# Side-chain swaps in a nanobody against a Rhizoctonia solani lectin domain

A proline at the end of a highly charged loop marks this site on the ricin B lectin domain-containing protein of Rhizoctonia solani. Beside it, strands present a cysteine and several aliphatic side chains. All structures and outcomes here were computed, and none was confirmed by experiment.

Target sequence: MSTPIPAGKYNIKNLASGSTLDLALANPTEGTLVQGWHANGSEGQKWILKYDTGSTNFITLQNSATMTYVSFTGVGDCVAVIGSQVSRLLQPTKIDTNTYILAAASQPNYVLDILDGKPEDGRPVLLKTGKGVTSQKWVFTSV

Starting nanobody: QVQLQESGGGLVQAGGSLRLSCAASGNPVSRLFMGWYRQAPGKEREFVAAILTNGRKFYADSVKGRFTISRDNAKNTVYLQMNSLKPEDTAVYYCASLLGGYWGQGTQVTVSS

Numbering is sequential along each chain rather than by an antibody scheme. Initially, binder F33, L52 and F58 surrounded the proline, target P124, while binder Y37, L98 and W103 gathered around target C78. Binder E44, R56 and D61 formed salt bridges with target K131, E120 and K118, respectively. Each design was made from, and compared with, the working design, the best found up to that point.

## 1. F58R + G101K

F58R + G101K underperformed the start in silico by a wide margin. In CDR2, F58 had rested against target L115, E120, G122, R123 and P124, while G101 in CDR3 had only grazed target V79. The variant could not be placed reliably. Exchanging an aromatic ring for a positive charge beside target R123 may have been costly, but neither swap was isolated.

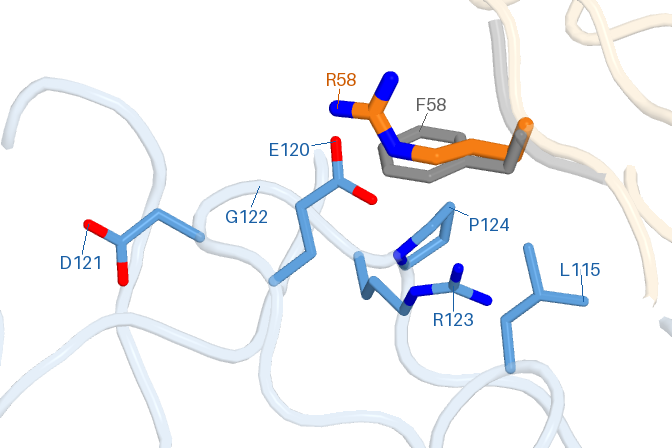
F58R laid onto the earlier pose near target L115 and E120–P124, with the old side chain gray, the new one orange and target residues blue. In every panel, a dashed line is a polar contact in that particular model; the text counts only contacts that most of the models share.

## 2. F33Y + F58H

F33Y + F58H scored below the start. F33 in CDR1 had lain against target A80, P124 and L126, all nonpolar. Both swaps made a ring more polar, which may suit such surroundings poorly, although the modelled complex was too uncertain to show new contacts.

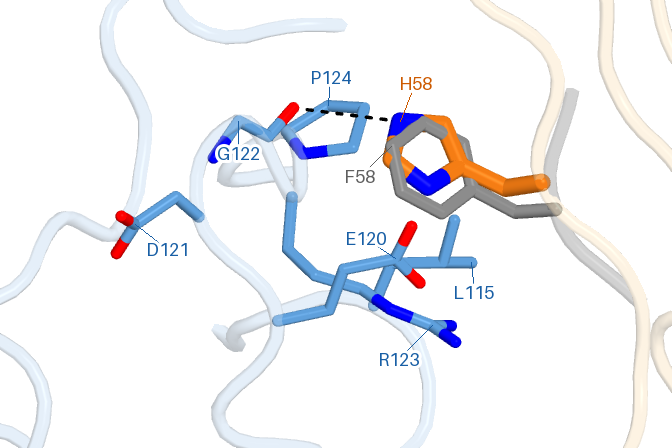
F58H beside target L115 and E120–P124.

## 3. R56Q + F58Y

Predicted affinity fell sharply with R56Q + F58Y. R56 in CDR2 had paired with target E120 and hydrogen-bonded to the backbone of target D121. The swaps removed its charge and added a hydroxyl to the nearby ring. No dependable binding arrangement emerged to distinguish their effects.

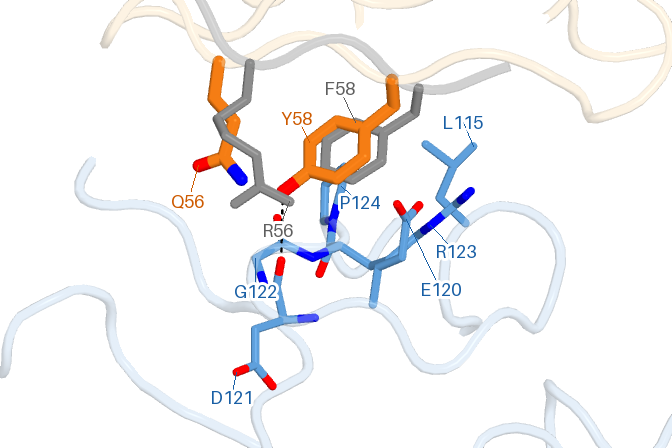
R56Q and F58Y with target L115 and E120–P124.

## 4. G101I

G101I was predicted to be harmful. Where glycine had skimmed target V79, isoleucine pressed against both V79 and G76. The added contact did not explain the loss; one possibility is that CDR3 needed the backbone freedom of glycine.

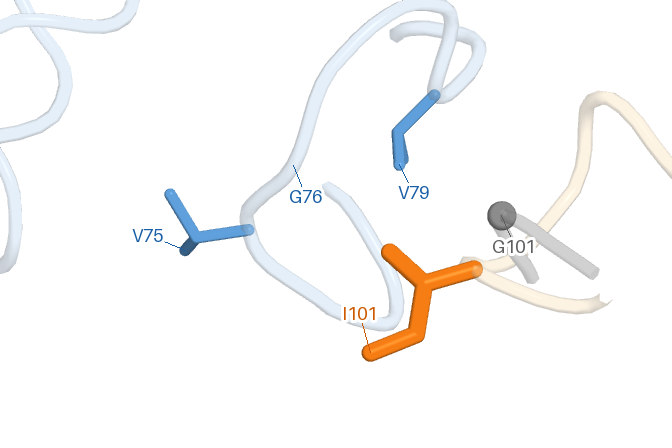
G101I near target V75, G76 and V79.

## 5. F33L

F33L outperformed the start in silico and became the working design. Leucine kept the contact with target P124 but gave up those with A80 and L126. A smaller hydrophobic side chain may have let the surfaces settle together more easily, though the contacts alone did not account for the gain.

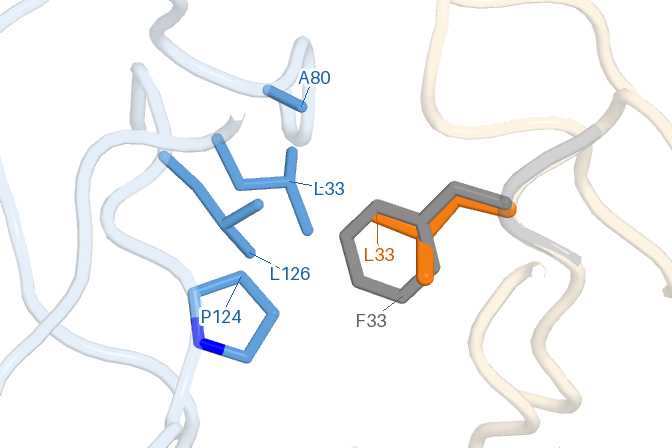
Binder F33L among target L33, A80, P124 and L126.

## 6. G100A + G101S

G100A + G101S scored below the working design. A100 remained at the fringe of target T73 and V79, as glycine had been. S101 exchanged a faint contact with V79 for a hydrogen bond to the backbone of target D77. Removing two adjacent glycines perhaps restricted CDR3 more than that bond could repay.

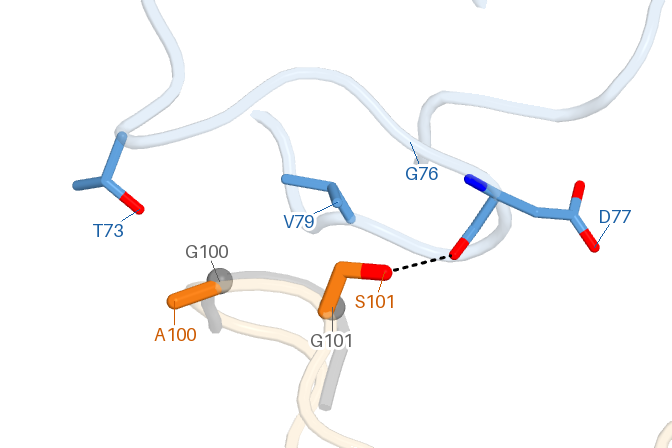
G100A and G101S near target T73, G76, D77 and V79.

## 7. L98F

L98F was predicted to be harmless, but offered no gain and was not kept. This CDR3 position retained its contact with target C78 and its backbone-to-backbone hydrogen bond with A80, and the ring also reached L126. The site apparently had room for either hydrophobic side chain.

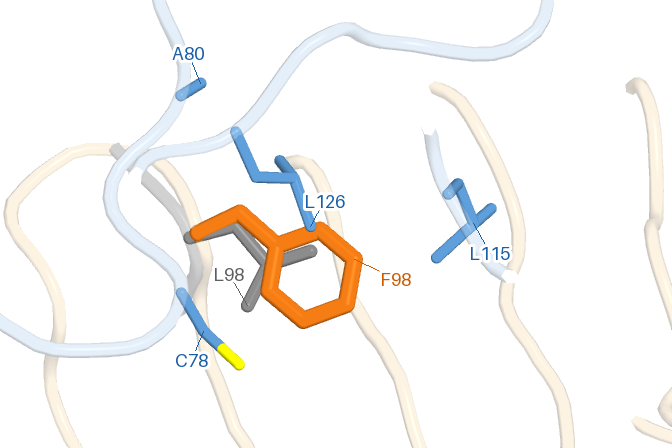
L98F with target C78, A80, L115 and L126.

## 8. R56Q

R56Q alone left predicted affinity about level and was not adopted. Glutamine kept the hydrogen bond to the backbone of target D121 but lost the salt bridge with E120. Elsewhere, binder R45 gained a salt bridge with target D77. The original pair thus seemed dispensable, although the new one may have compensated.

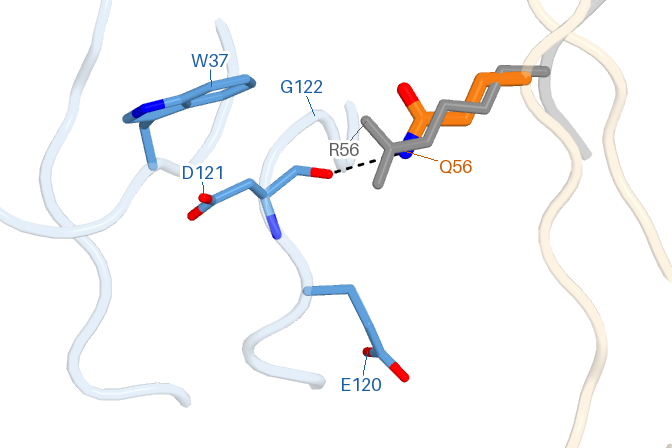
R56Q beside target W37, E120, D121 and G122.

## 9. F58K + L98F

F58K + L98F scored far below the working design, and its position on the target was unresolved. Because L98F alone had been neutral on this background, lysine was the likelier cause. It removed the flat surface that had covered the target's L115–P124 region and introduced a positive charge near R123.

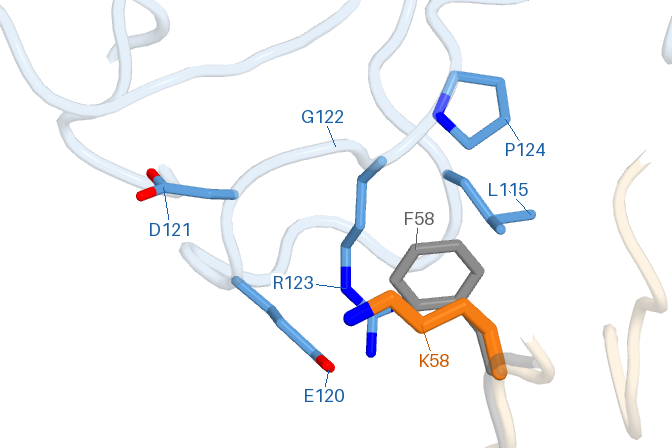
F58K laid onto the earlier pose, with target L115 and E120–P124.

## 10. R56Q + F58Y

R56Q + F58Y, now on the F33L background, was predicted to be very harmful. Q56 made no stable target contact. Y58 hydrogen-bonded to the backbone of target D121, G122 and R123 and still met E120, but left L115 and P124. Binder K64 also lost its proximity to the like-charged target R123.

Since R56Q alone had been neutral, the comparison implicated tyrosine. Its hydroxyl may have drawn the ring away from nonpolar partners, at a cost that the new hydrogen bonds did not cover.

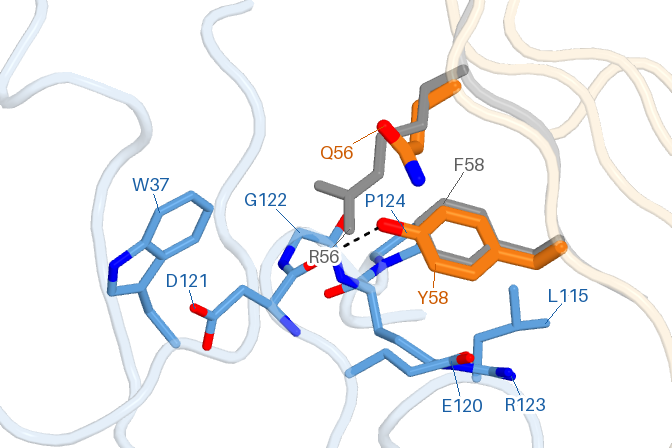
R56Q and F58Y with target W37, L115 and E120–P124.

## 11. R56K + G100N

Predicted affinity rose with R56K + G100N, and both swaps joined F33L in the working design. K56 kept the hydrogen bond to the backbone of target D121 without pairing with E120. N100 brushed target T73, whereas glycine had also brushed V79. No new interaction explained the improvement, and neither swap could be credited separately.

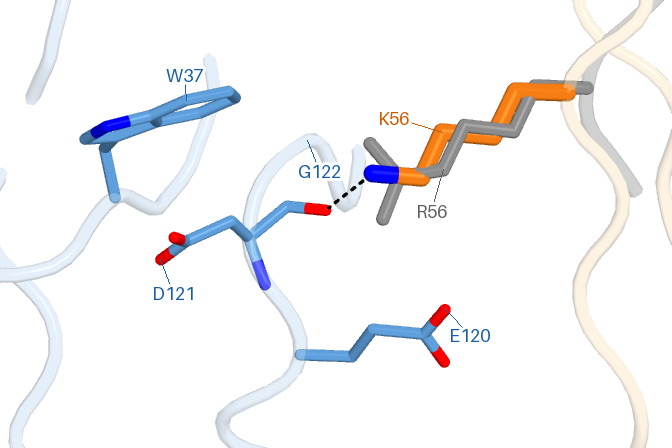
R56K near target W37, E120, D121 and G122.

## 12. L99G

L99G underperformed the working design in silico. The backbone of this CDR3 residue had hydrogen-bonded to target T73; with glycine, it bonded to the backbone of A80 instead. Binder F58 also lost contact with target P124. The change of partner suggested that a side chain here helped hold the loop in place.

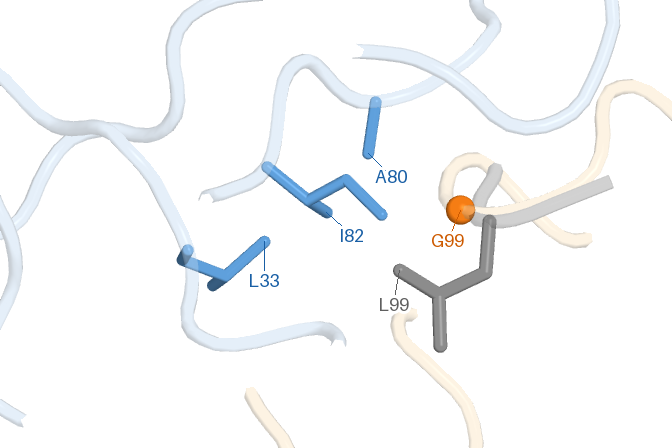
L99G with target L33, A80 and I82.

## 13. Y59N + L99T

Y59N + L99T was predicted to be helpful, and both swaps were carried forward. Position 59 in CDR2 stayed peripheral to target D116 and R123, while T99 preserved the backbone hydrogen bond to T73. Binder L98 gained contact with target L126, and F58 again left P124, so that loss was not necessarily damaging. Branched threonine may have seated CDR3 better, but its contribution was not separated from that of N59.

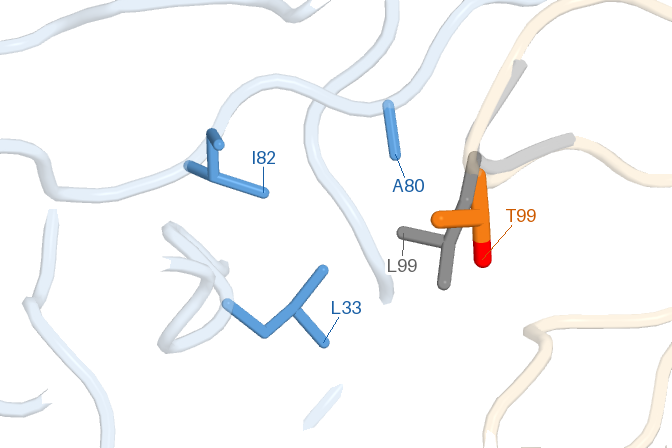
L99T with target L33, A80 and I82.

## 14. K56R + N59F

K56R + N59F scored about level with the working design, which was retained. Arginine, like lysine, bonded to the backbone of target D121, and F59 stayed as marginal to D116 and R123 as asparagine had been. Binder F58 regained target P124, while binder K64 approached the like-charged R123. These shifts were either minor or offset each other.

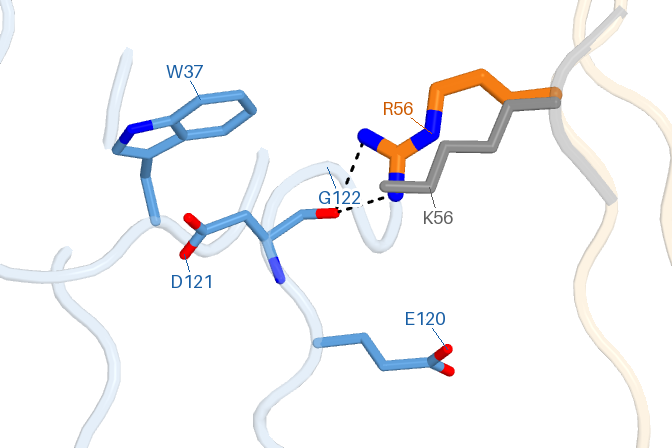
K56R beside target W37, E120, D121 and G122.

## 15. K56R + F58S

With K56R + F58S, predicted affinity fell steeply, and no trustworthy complex was obtained. Arginine had been tolerated in the preceding design, which pointed toward serine. Its small polar side chain could hardly replace the ring's coverage of target L115, G122 and R123.

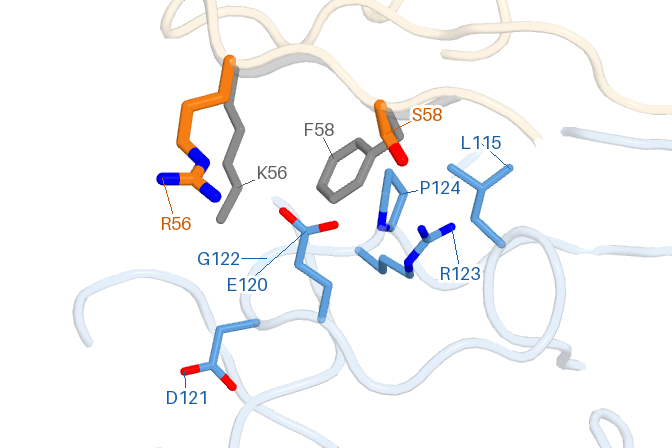
K56R and F58S laid onto the earlier pose, with target L115 and E120–P124.

## 16. L98F + N100I

L98F + N100I underperformed heavily in silico. F98 kept the contacts with target C78 and L126 and the backbone bond with A80. I100 only grazed target T73, losing asparagine's faint contact with V79. So little change did not explain the result. L98F had been neutral on an earlier background, so a branched residue at 100 may have strained CDR3, alone or together with the ring.

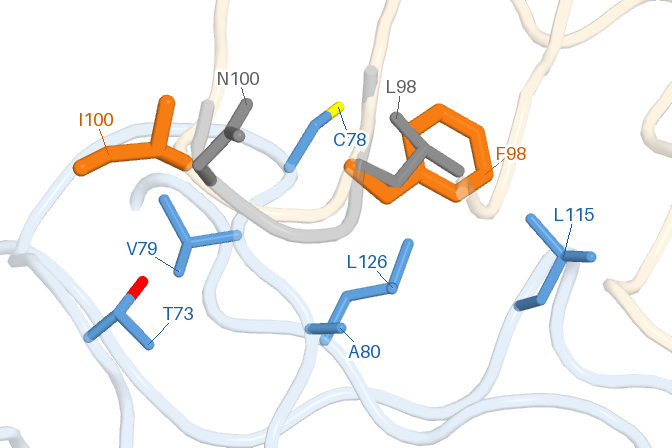
L98F and N100I with target T73, C78–A80, L115 and L126.

## 17. L52N + N59S

L52N + N59S was predicted to be harmful. L52 in CDR2 had rested on target P124, whereas asparagine merely skirted target L33 and G122. S59 remained at the edge of target D116 and R123. Binder F58 regained P124, and binder K64 neared target R123. Loss of the leucine–proline contact was a plausible cause, though it was not isolated.

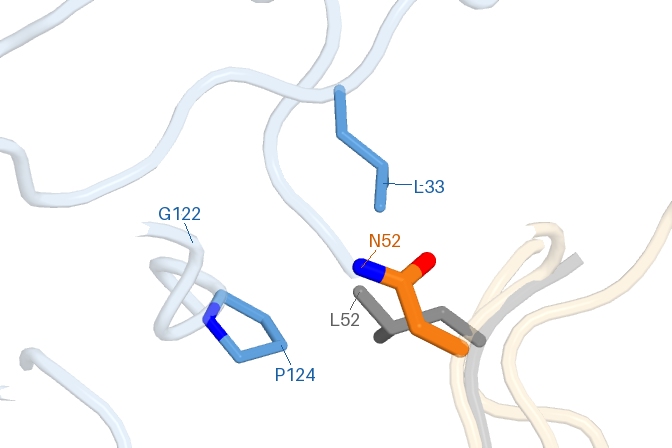
L52N near target L33, G122 and P124.

## 18. L33I + G101I

L33I + G101I scored far below the working design. Binder I33 lost the contact with target P124 and only lightly met target L33 and A80. I101 lay against target G74, V75 and V79, where glycine had grazed V79, and binder L98 lost target L126. G101I had already been unfavorable alone; isoleucine's branching closer to the backbone at position 33 may have added to the cost.

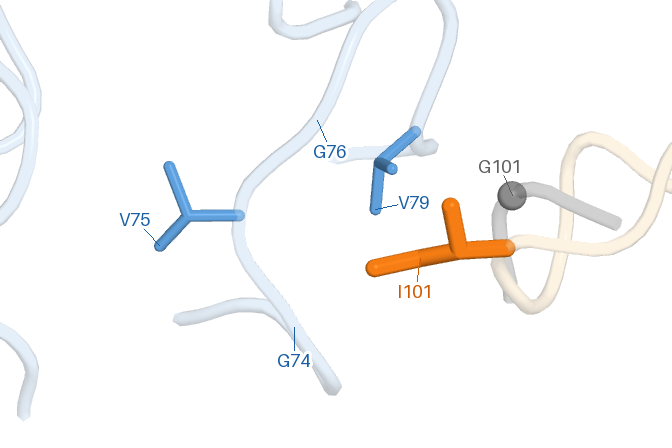
G101I with target G74, V75, G76 and V79.

## The final design and what the site favors

The best design overall was design 13, carrying F33L + R56K + Y59N + L99T + G100N. It scored far above the start, and its interface was predicted with confidence.

Final nanobody: QVQLQESGGGLVQAGGSLRLSCAASGNPVSRLLMGWYRQAPGKEREFVAAILTNGKKFNADSVKGRFTISRDNAKNTVYLQMNSLKPEDTAVYYCASLTNGYWGQGTQVTVSS

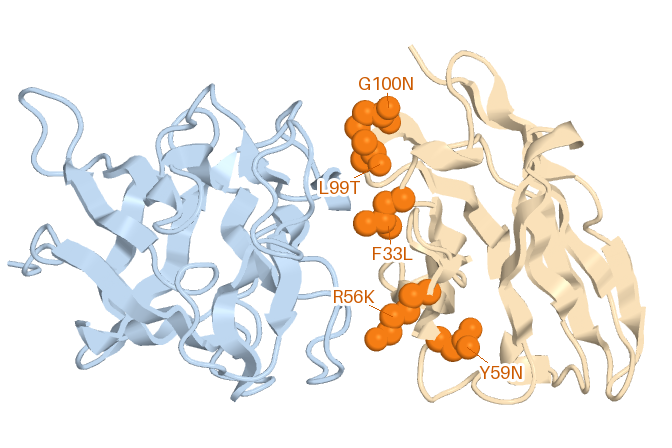
The final complex, with the target pale blue, the binder pale orange and side chains that differ from the start as orange spheres.

The predictions favored phenylalanine at binder position 58, against target L115, G122 and R123. Every design that replaced it, even with tyrosine, fared worse, although each carried a second swap. They also favored leucines at binder positions 33 and 52 against target P124.

At binder position 98, the modelled interface favored a hydrophobic side chain against target C78 and L126, with a backbone bond to A80; leucine was sufficient. Threonine or leucine at 99 preserved the bond to target T73. The best design paired asparagine at 100 with glycine at 101. Position 56 accepted lysine, arginine or glutamine as a donor to the backbone of target D121, and position 59 appeared permissive.

The binder's framework completed the predicted interface, with Y37 and W103 on target C78, F47 on L115 and D116, and salt bridges from E44 to K131 and D61 to K118. None of these framework residues was varied.

The predictions argued against polar or charged replacements at 58, glycine at 99 and bulk at 101, and, less directly, against asparagine at 52 and isoleucine at 33 or 100. They favored well-fitted hydrophobic side chains and preserved backbone bonds over simply adding contacts.